Biochemist: The target is an XRE-family transcriptional regulator from Alicyclobacillaceae, possibly just one domain of it, and the binder is an antibody Fv.

Target: MAELAQRLRYYRKLRGLSVRELAERAGVSVSYIYAIESGARGSNAAKLGLIAEALGVSLSDLWGDARPEKGDIPRDPGGEND

Starting design: VH: QVQLQESGPGLVKPSETLSLTCTVSGFSVSSDDWHWVRQAPGKGLEWLGVIFPGGQTEYNTPFTSRLTISVDTSKNQFSLKLSSVTAADTAVYYCARLKLFGVPHWGQGTLVTVSS VL: EIVLTQSPDFQSVTPKEKVTITCRASQSVSNFLHWYQQKPDQSPKLLIKHASTLESGIPSRFSGSGSGTDFTLTINSLEAEDAATYYCQQQYIDKITFGQGTKLEIK

Structure prediction before any mutation:
Amino acid sequence: MAELAQRLRYYRKLRGLSVRELAERAGVSVSYIYAIESGARGSNAAKLGLIAEALGVSLSDLWGDARPEKGDIPRDPGGEND
Amino acid sequence: QVQLQESGPGLVKPSETLSLTCTVSGFSVSSDDWHWVRQAPGKGLEWLGVIFPGGQTEYNTPFTSRLTISVDTSKNQFSLKLSSVTAADTAVYYCARLKLFGVPHWGQGTLVTVSS
Amino acid sequence: EIVLTQSPDFQSVTPKEKVTITCRASQSVSNFLHWYQQKPDQSPKLLIKHASTLESGIPSRFSGSGSGTDFTLTINSLEAEDAATYYCQQQYIDKITFGQGTKLEIK
């Protein structure tokens, strides 16, 4: 869970998004984003998938299972690689 | 290695509270989601609920009024309490670590019989 | 709630035959569908994760396919040790559910 919180914060800040902006893009509640970033929530693949899409990363990248690979992670929040 | 072990009474009287503890070794109980699953004799697996690292819980709908899952970080344990039990609550109870990605871990299971 | 319905409930099978077990979800679970094997008096053992990913140490005769709502577990050449009950499980949402189980016995 600490990795999920750290990765979410990392990708959100990398995209220049506030918690509110990410929640709006992903279609999830602001409180859900805060809960993840504080380490208080576990995995919900449906909601994490929406968040990953909004960040332009795969769910595996966000959850922390993916290794750093030569990259298919788009820098654009609306990237085509998800 | 992450290991999970259930403990608690194997016999509980009807109307009383079933109480079980899962001892976690090899990983911090405060750092992941922890699940309870049960299996009545001859029946399928039934998910009971989960506790998240922040202490929030999600319970299977039939159990929301009777089930409490909690964590004791000082003992590296999480626990199940099921109130007002009947014979229908007789089952093998498993604690589990069920990850979206990675290897799941299950306890060995402990049979709890509800009988007078 | 996402209901998982397995078919068949029970099958008696001759060794070396191909066995197919299906799991249908009441709504899409994407690829967050897992298959477990359980032998009497044992904890469930994960076979297939994310619809088609074989867990380390599981024989290659096991395979999984499907996405969304329709999933299949295949045992290509049944061994006697594969006599067990098989469950599908979704982990797409916080409330996990299991299929009702498929019991395989050896003829």
């Amino acid at each position: 869970m600490a990795e999920l919180a750290q990765r979410l914060r990392y990708y959100r800040k990398l995209r220049g998004l506030s918690v509110r902006e990410l929640a709006e893009r992903a279609g999830v509640s602001v409180s859900y984003i805060y809960a993840i970033e504080s380490g208080a929530r576990g995995s919900n693949a449906a909601k994490l998938g929406l968040i990953a899409e909004a960040l332009g990363v795969s769910l595996s990248d966000l959850w922390g299972d993916a290794r750093p690979e030569k990259g298919d992670i788009p820098r654009d929040p609306g990237g085509e690689n998800d | 290695q992450v290991q999970l072990q259930e403990s608690g009474p194997g016999l509980v009287k009807p109307s009383e509270t079933l109480s079980l503890t899962c001892t976690v070794s090899g990983f911090s109980v405060s750092s992941d989601d922890w699940h309870w699953v049960r299996q009545a004799p001859g029946k399928g697996l039934e998910w009971l609920g989960v506790i998240f690292p922040g202490g929030q819980t999600e319970y299977n709908t039939p159990f929301t009024s009777r089930l409490t899952i909690s964590v004791d970080t000082s003992k590296n344990q999480f626990s199940l309490k099921l109130s007002s039990v009947t014979a229908a609550d007789t089952a093998v109870y498993y604690c589990a670590r069920l990850k979206l990605f990675g290897v799941p871990h299950w306890g060995q299971g402990t049979l709890v019989t509800v009988s007078s | 709630e996402i209901v998982l319905t397995q078919s068949p409930d029970f099958q008696s099978v001759t060794p070396k035959e191909k066995v197919t077990i299906t799991c249908r979800a009441s709504q899409s679970v994407s690829n967050f569908l897992h298959w477990y094997q359980q032998k009497p008096d044992q904890s469930p053992k994960l076979l297939i994760k994310h619809a088609s990913t074989l867990e380390s140490g599981i024989p290659s005769r096991f395979s999984g396919s499907g996405s969304g709502t329709d999933f299949t577990l295949t045992i290509n050449s049944l061994e006697a040790e594969d006599a067990a009950t098989y469950y599908c499980q979704q982990q797409y949402i916080d409330k996990i559910t299991f299929g009702q189980g498929t019991k395989l016995e050896i003829k």

How does the antibody sit?

Structural biologist: All the structures and binding effects here are computed, not measured. Numbering runs sequentially along each chain rather than following an antibody scheme.

The antibody straddles a target loop and nearby helices. Along the loop, heavy-chain G54 forms a backbone-to-backbone hydrogen bond with A40, heavy-chain F52 lies against R41 and G42, and heavy-chain D33 hydrogen-bonds to the S43 backbone. Light-chain D94 makes a salt bridge with target R41 and touches N44, while heavy-chain P53 meets target M1.

Toward the target's helices, heavy-chain L100 rests on S43, A45 and W63, heavy-chain F101 on L59 and W63, and light-chain F32 on A45 and L59. Light-chain Y92 covers target A45 and A46, hydrogen-bonding to them backbone to backbone.

Biochemist: What happens with heavy-chain D33->E/L100->V?

Structural biologist: It ranks far lower than the start, and no reliable binding arrangement emerges. Glutamate may be too long to keep the hydrogen bond to target S43, and valine too short to fill the space by A45 and W63. Either could be responsible.

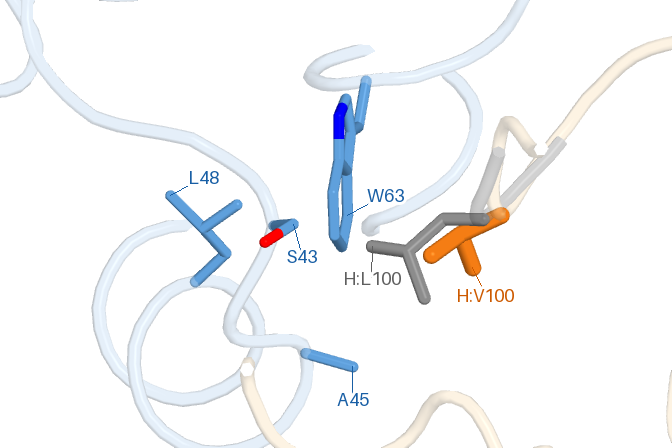
Heavy-chain L100->V near target S43, A45 and W63, with the old side chain gray, the new one orange and target residues blue. In every panel, a dashed line is a polar contact in that particular model; some don't hold up in repeat predictions, and the text doesn't count them.

Biochemist: And heavy-chain F52->M/light-chain Y92->K?

Structural biologist: That comes out far behind the start in the prediction. Rings that lay against target R41 and G42, and against A45 and A46, become flexible chains. The new contacts are uncertain, but losing those flat packing surfaces is a plausible cost.

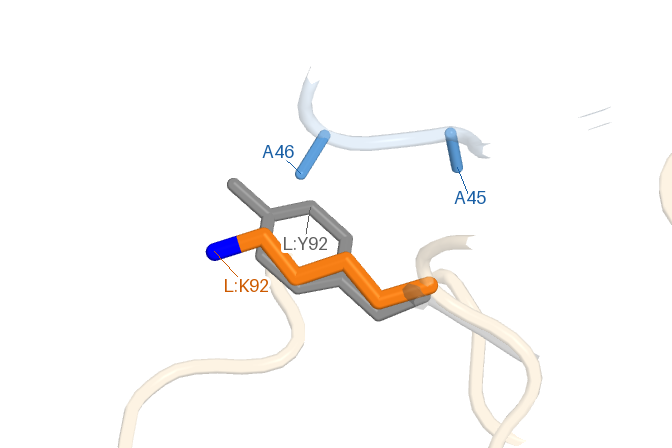
Light-chain Y92->K overlaid on the earlier pose, beside target A45 and A46.

Biochemist: How about heavy-chain F52->Y/light-chain I96->A?

Structural biologist: It greatly underperforms the start in silico, with no dependable placement. Tyrosine adds a hydroxyl that may not fit by target R41 and G42. Light-chain I96 has no consistent target contact, so shrinking it might instead remove support between the antibody's loops.

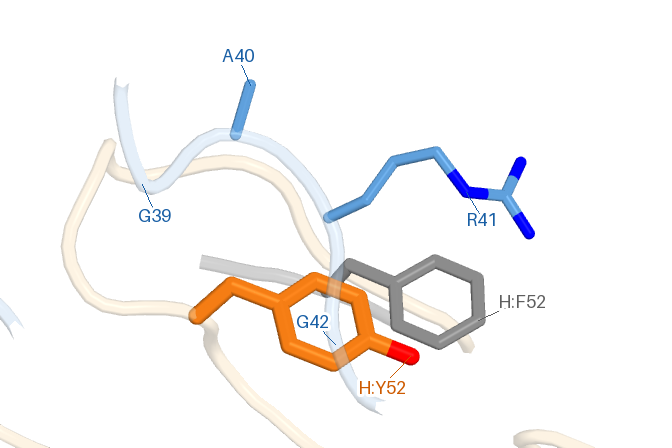
Heavy-chain F52->Y beside target A40, R41 and G42.

Biochemist: What does light-chain I93->L/D94->L do?

Structural biologist: It is computed to be strongly unfavorable relative to the start. Light-chain I93 only grazes target N44 and A46, but light-chain D94 pairs with target R41. The mutant's position is unresolved, though leucine, being uncharged, cannot preserve that salt bridge.

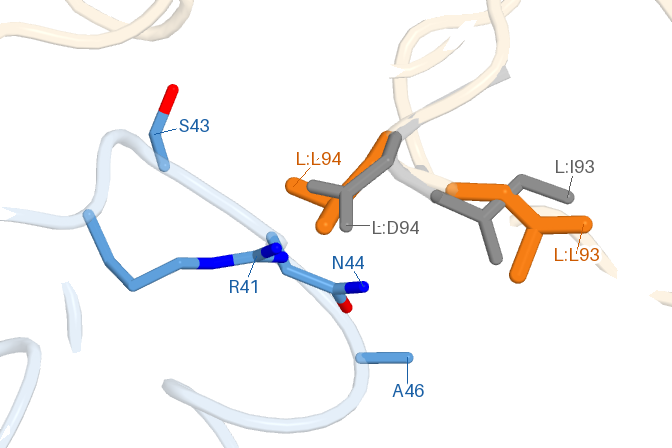
Light-chain I93->L/D94->L overlaid on the earlier pose, near target R41, N44 and A46.

Biochemist: And heavy-chain G54->H/light-chain Y92->F?

Structural biologist: This is expected to be a much weaker binder than the start, and it docks ambiguously. Glycine permits backbone shapes that other residues resist, so histidine may disrupt the hydrogen bond to target A40. Phenylalanine keeps the ring but drops the hydroxyl, whose contribution cannot be separated here.

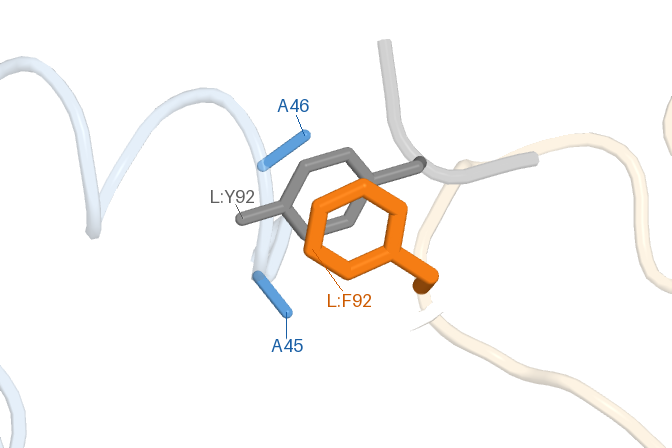
Light-chain Y92->F beside target A45 and A46.

Biochemist: What about light-chain F32->P/D94->S?

Structural biologist: It ranks far below the start, without a trustworthy structure. Proline removes the ring resting on target A45 and L59 and may bend the antibody loop. Serine stays polar but offers target R41 no opposing charge.

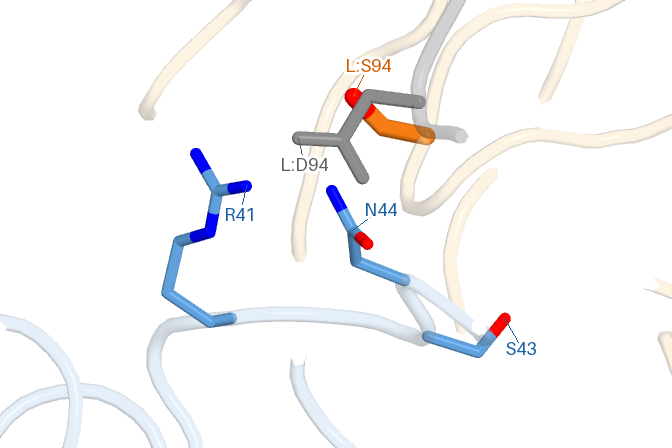
Light-chain D94->S overlaid on the earlier pose, near target R41, S43 and N44.

Biochemist: How does heavy-chain D33->Y/light-chain D94->T fare?

Structural biologist: The prediction puts it far behind the start and leaves its contacts undefined. Both mutations remove a carboxylate facing the target loop. Tyrosine may crowd the S43 backbone there, and threonine cannot form a salt bridge with R41.

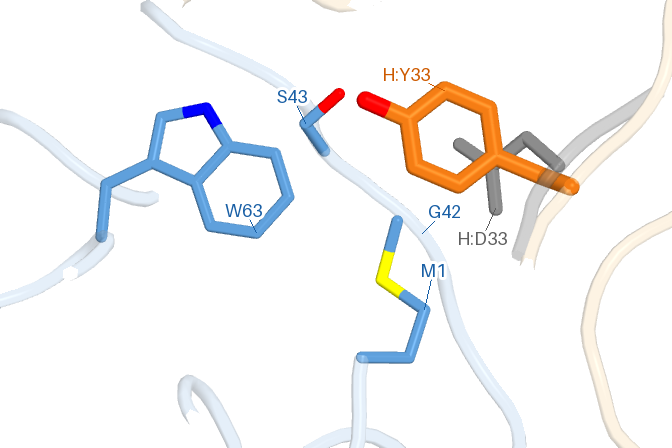
Heavy-chain D33->Y overlaid on the earlier pose, near target G42, S43 and W63.

Biochemist: And light-chain Y92->E/D94->L?

Structural biologist: Against the start, it is computed to be highly unfavorable, with no settled orientation. Judging from the starting structure, it puts a charge beside the target's nonpolar A45 and A46 and a greasy side chain beside its charged R41. Net charge is preserved, but probably in an unsuitable place.

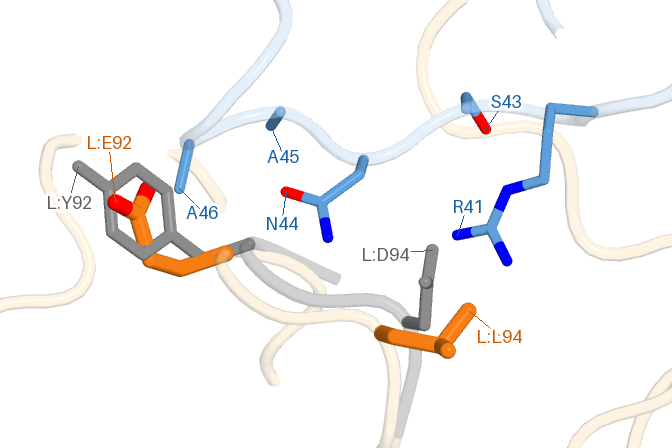
Light-chain Y92->E/D94->L overlaid on the earlier pose, near target R41, N44, A45 and A46.

Biochemist: What about light-chain I93->N/I96->L?

Structural biologist: It ranks far higher than the start and becomes the best design so far, so both mutations carry forward. The contacts at these sites do not explain it. Light-chain position 93 goes from grazing target N44 and A46 to grazing only N44, and light-chain position 96 still makes no consistent contact. Light-chain Y92 even loses its packing on target A45.

Elsewhere in this model, light-chain D94 hydrogen-bonds to target N44, heavy-chain Q56 hydrogen-bonds to target R41, and heavy-chain P53 rests on target A40. Perhaps the loops seat better, but neither mutation can be credited alone.

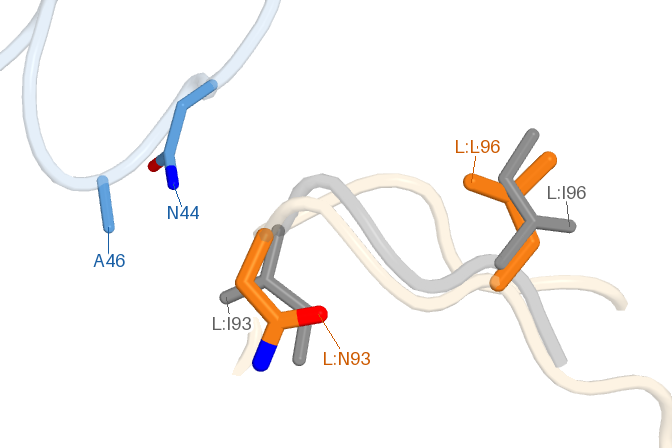
Light-chain I93->N/I96->L with target N44 and A46.

Biochemist: On that background, what does heavy-chain L100->H/light-chain D94->L do?

Structural biologist: In silico it underperforms the best design so far by a wide margin, and its placement is unreliable. Histidine brings polarity where leucine met target A45 and W63. The light-chain leucine can supply neither the salt bridge to target R41 nor a side-chain hydrogen bond to N44.

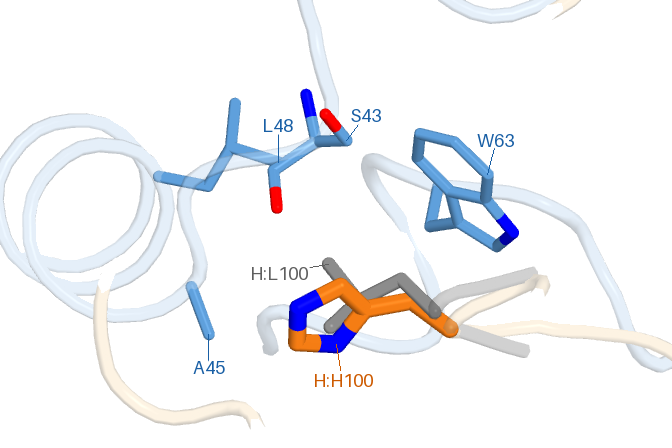
Heavy-chain L100->H overlaid on the earlier pose, near target S43, A45 and W63.

Biochemist: And heavy-chain P53->L/Q56->N?

Structural biologist: It is expected to bind much more weakly than the best design so far. No clear complex emerges. Replacing the proline against target A40 may loosen the antibody's turn, while asparagine, shorter than glutamine, may not reach target R41.

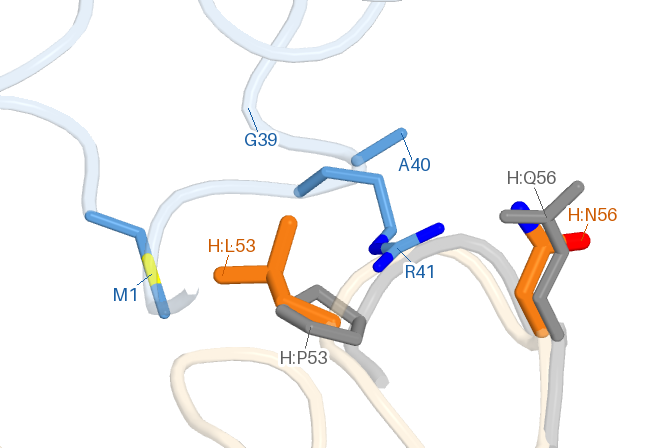
Heavy-chain P53->L/Q56->N overlaid on the earlier pose, near target A40 and R41.

Biochemist: How about heavy-chain P53->F/G102->K?

Structural biologist: That ranks far lower than the best design so far, with uncertain geometry. Phenylalanine may be too bulky beside target A40. Heavy-chain G102 makes no lasting target contact, but lysine there could reshape the loop carrying heavy-chain L100 and F101.

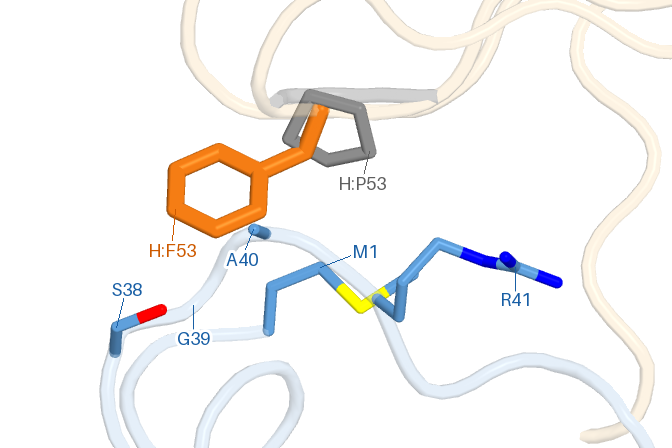
Heavy-chain P53->F overlaid on the earlier pose, near target M1, G39 and A40.

Biochemist: What happens with heavy-chain S31->V/Q56->E?

Structural biologist: It comes out ahead in the prediction and replaces the best design so far, with both mutations kept. Glutamine's hydrogen bond to target R41 becomes a salt bridge, since glutamate has similar reach and adds negative charge. That arginine now has acidic partners on both antibody chains. Heavy-chain position 31 only brushes target M1 before and after. The salt bridge is the likelier explanation, though the paired mutations leave that unproven.

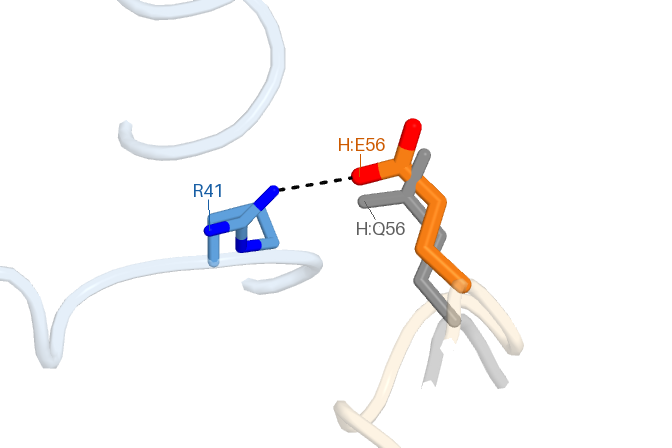
Heavy-chain Q56->E beside target R41.

Biochemist: From there, what about heavy-chain F52->A/V103->E?

Structural biologist: It is computed to be very unfavorable against the best design so far, and cannot be placed with confidence. Alanine removes the ring lying against target R41. Heavy-chain V103 has no regular target contact, so a charge there may disturb the antibody's own packing.

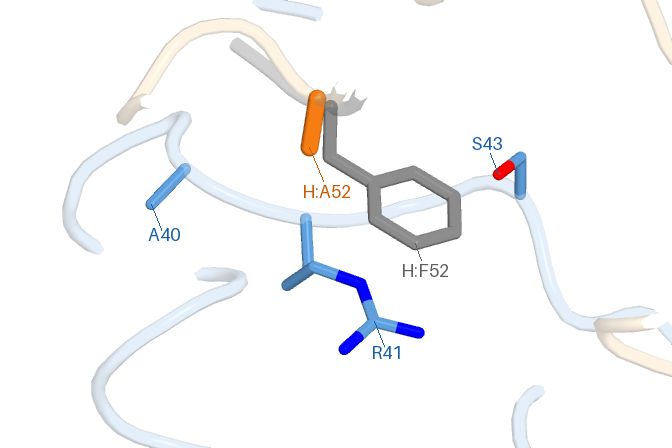
Heavy-chain F52->A overlaid on the earlier pose, near target A40, R41 and S43.

Biochemist: And heavy-chain P53->I/light-chain D94->T?

Structural biologist: It falls far behind the best design so far in the prediction, leaving the interface unresolved. Branched isoleucine may distort the turn by target A40. Threonine could in principle hydrogen-bond to target N44, but it lacks the charge that pairs with R41.

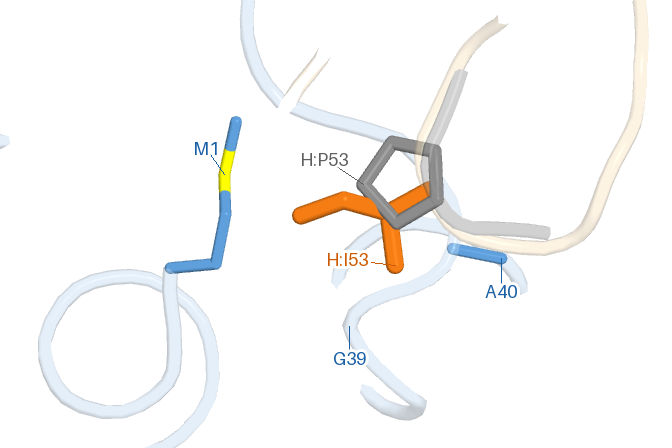
Heavy-chain P53->I overlaid on the earlier pose, near target M1, G39 and A40.

Biochemist: How does light-chain Y92->N/D94->T fare?

Structural biologist: It heavily underperforms the best design so far in silico, with no convincing fit. Asparagine retains the backbone groups that bond to target A45 and A46, but offers those residues much less packing surface. Threonine again gives up the salt bridge to target R41.

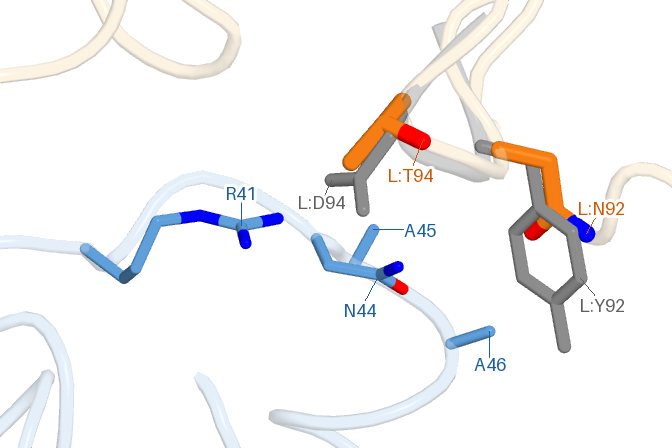
Light-chain Y92->N/D94->T overlaid on the earlier pose, near target R41, N44, A45 and A46.

Biochemist: What about heavy-chain F52->L/light-chain N31->S?

Structural biologist: It is expected to be a far weaker binder than the best design so far, and its contacts are unclear. Leucine is hydrophobic but lacks a flat face for target R41. Light-chain N31 has no persistent target contact, making the lost ring the likelier cause, although an indirect effect remains possible.

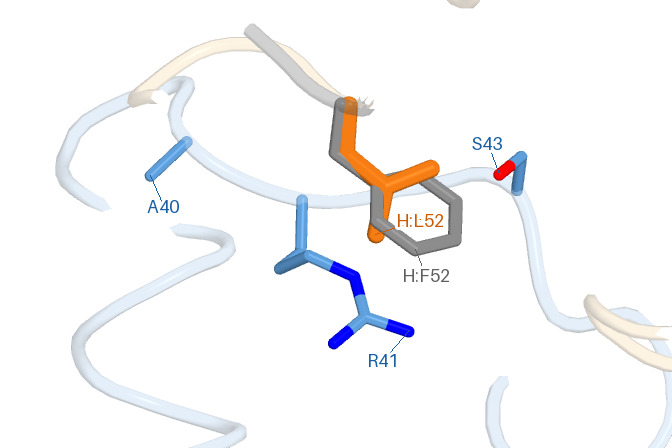
Heavy-chain F52->L overlaid on the earlier pose, near target A40, R41 and S43.

Biochemist: Which design is best overall?

Structural biologist: The one combining heavy-chain S31->V/Q56->E with light-chain I93->N/I96->L. It ranks far higher than the start, and its predicted interface is moderately confident.

Final design: VH: QVQLQESGPGLVKPSETLSLTCTVSGFSVSVDDWHWVRQAPGKGLEWLGVIFPGGETEYNTPFTSRLTISVDTSKNQFSLKLSSVTAADTAVYYCARLKLFGVPHWGQGTLVTVSS VL: EIVLTQSPDFQSVTPKEKVTITCRASQSVSNFLHWYQQKPDQSPKLLIKHASTLESGIPSRFSGSGSGTDFTLTINSLEAEDAATYYCQQQYNDKLTFGQGTKLEIK

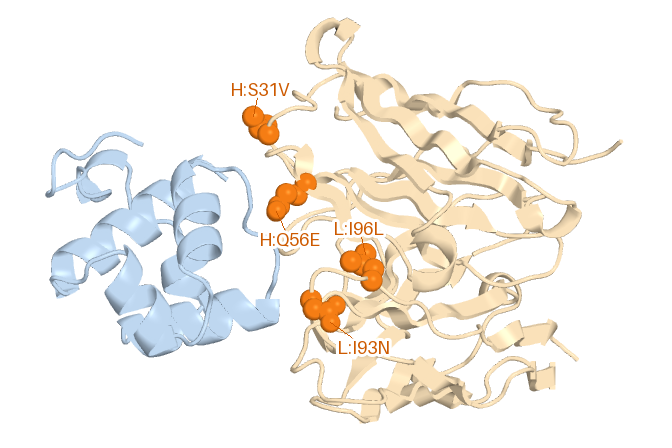
The whole final complex, with the target pale blue, the binder pale orange and side chains that differ from the start as orange spheres.

Biochemist: So what does this target want from a binder?

Structural biologist: The predictions favor surrounding target R41 with acids at heavy-chain 56 and light-chain 94, the latter also hydrogen-bonding to target N44, plus a phenylalanine at heavy-chain 52. They favor a compact heavy-chain P53 and G54 turn against target A40, and the short heavy-chain D33 hydrogen-bonding to target S43.

The target's nonpolar patch of A45, A46, L59 and W63 is matched by hydrophobic and aromatic side chains: heavy-chain L100 and F101, and light-chain F32 and Y92, the tyrosine also contributing backbone hydrogen bonds. Light-chain N93 and L96 are favored as a pair, despite little direct contact.

The predictions argue against neutralizing light-chain D94, enlarging the turn's residues, or making the packing side chains smaller or more polar. Even conservative swaps at those packing positions appear in mutants that rank far lower. Because every mutant pairs two mutations, these preferences are inferences, but the favored designs preserve the central residues and adjust those around them.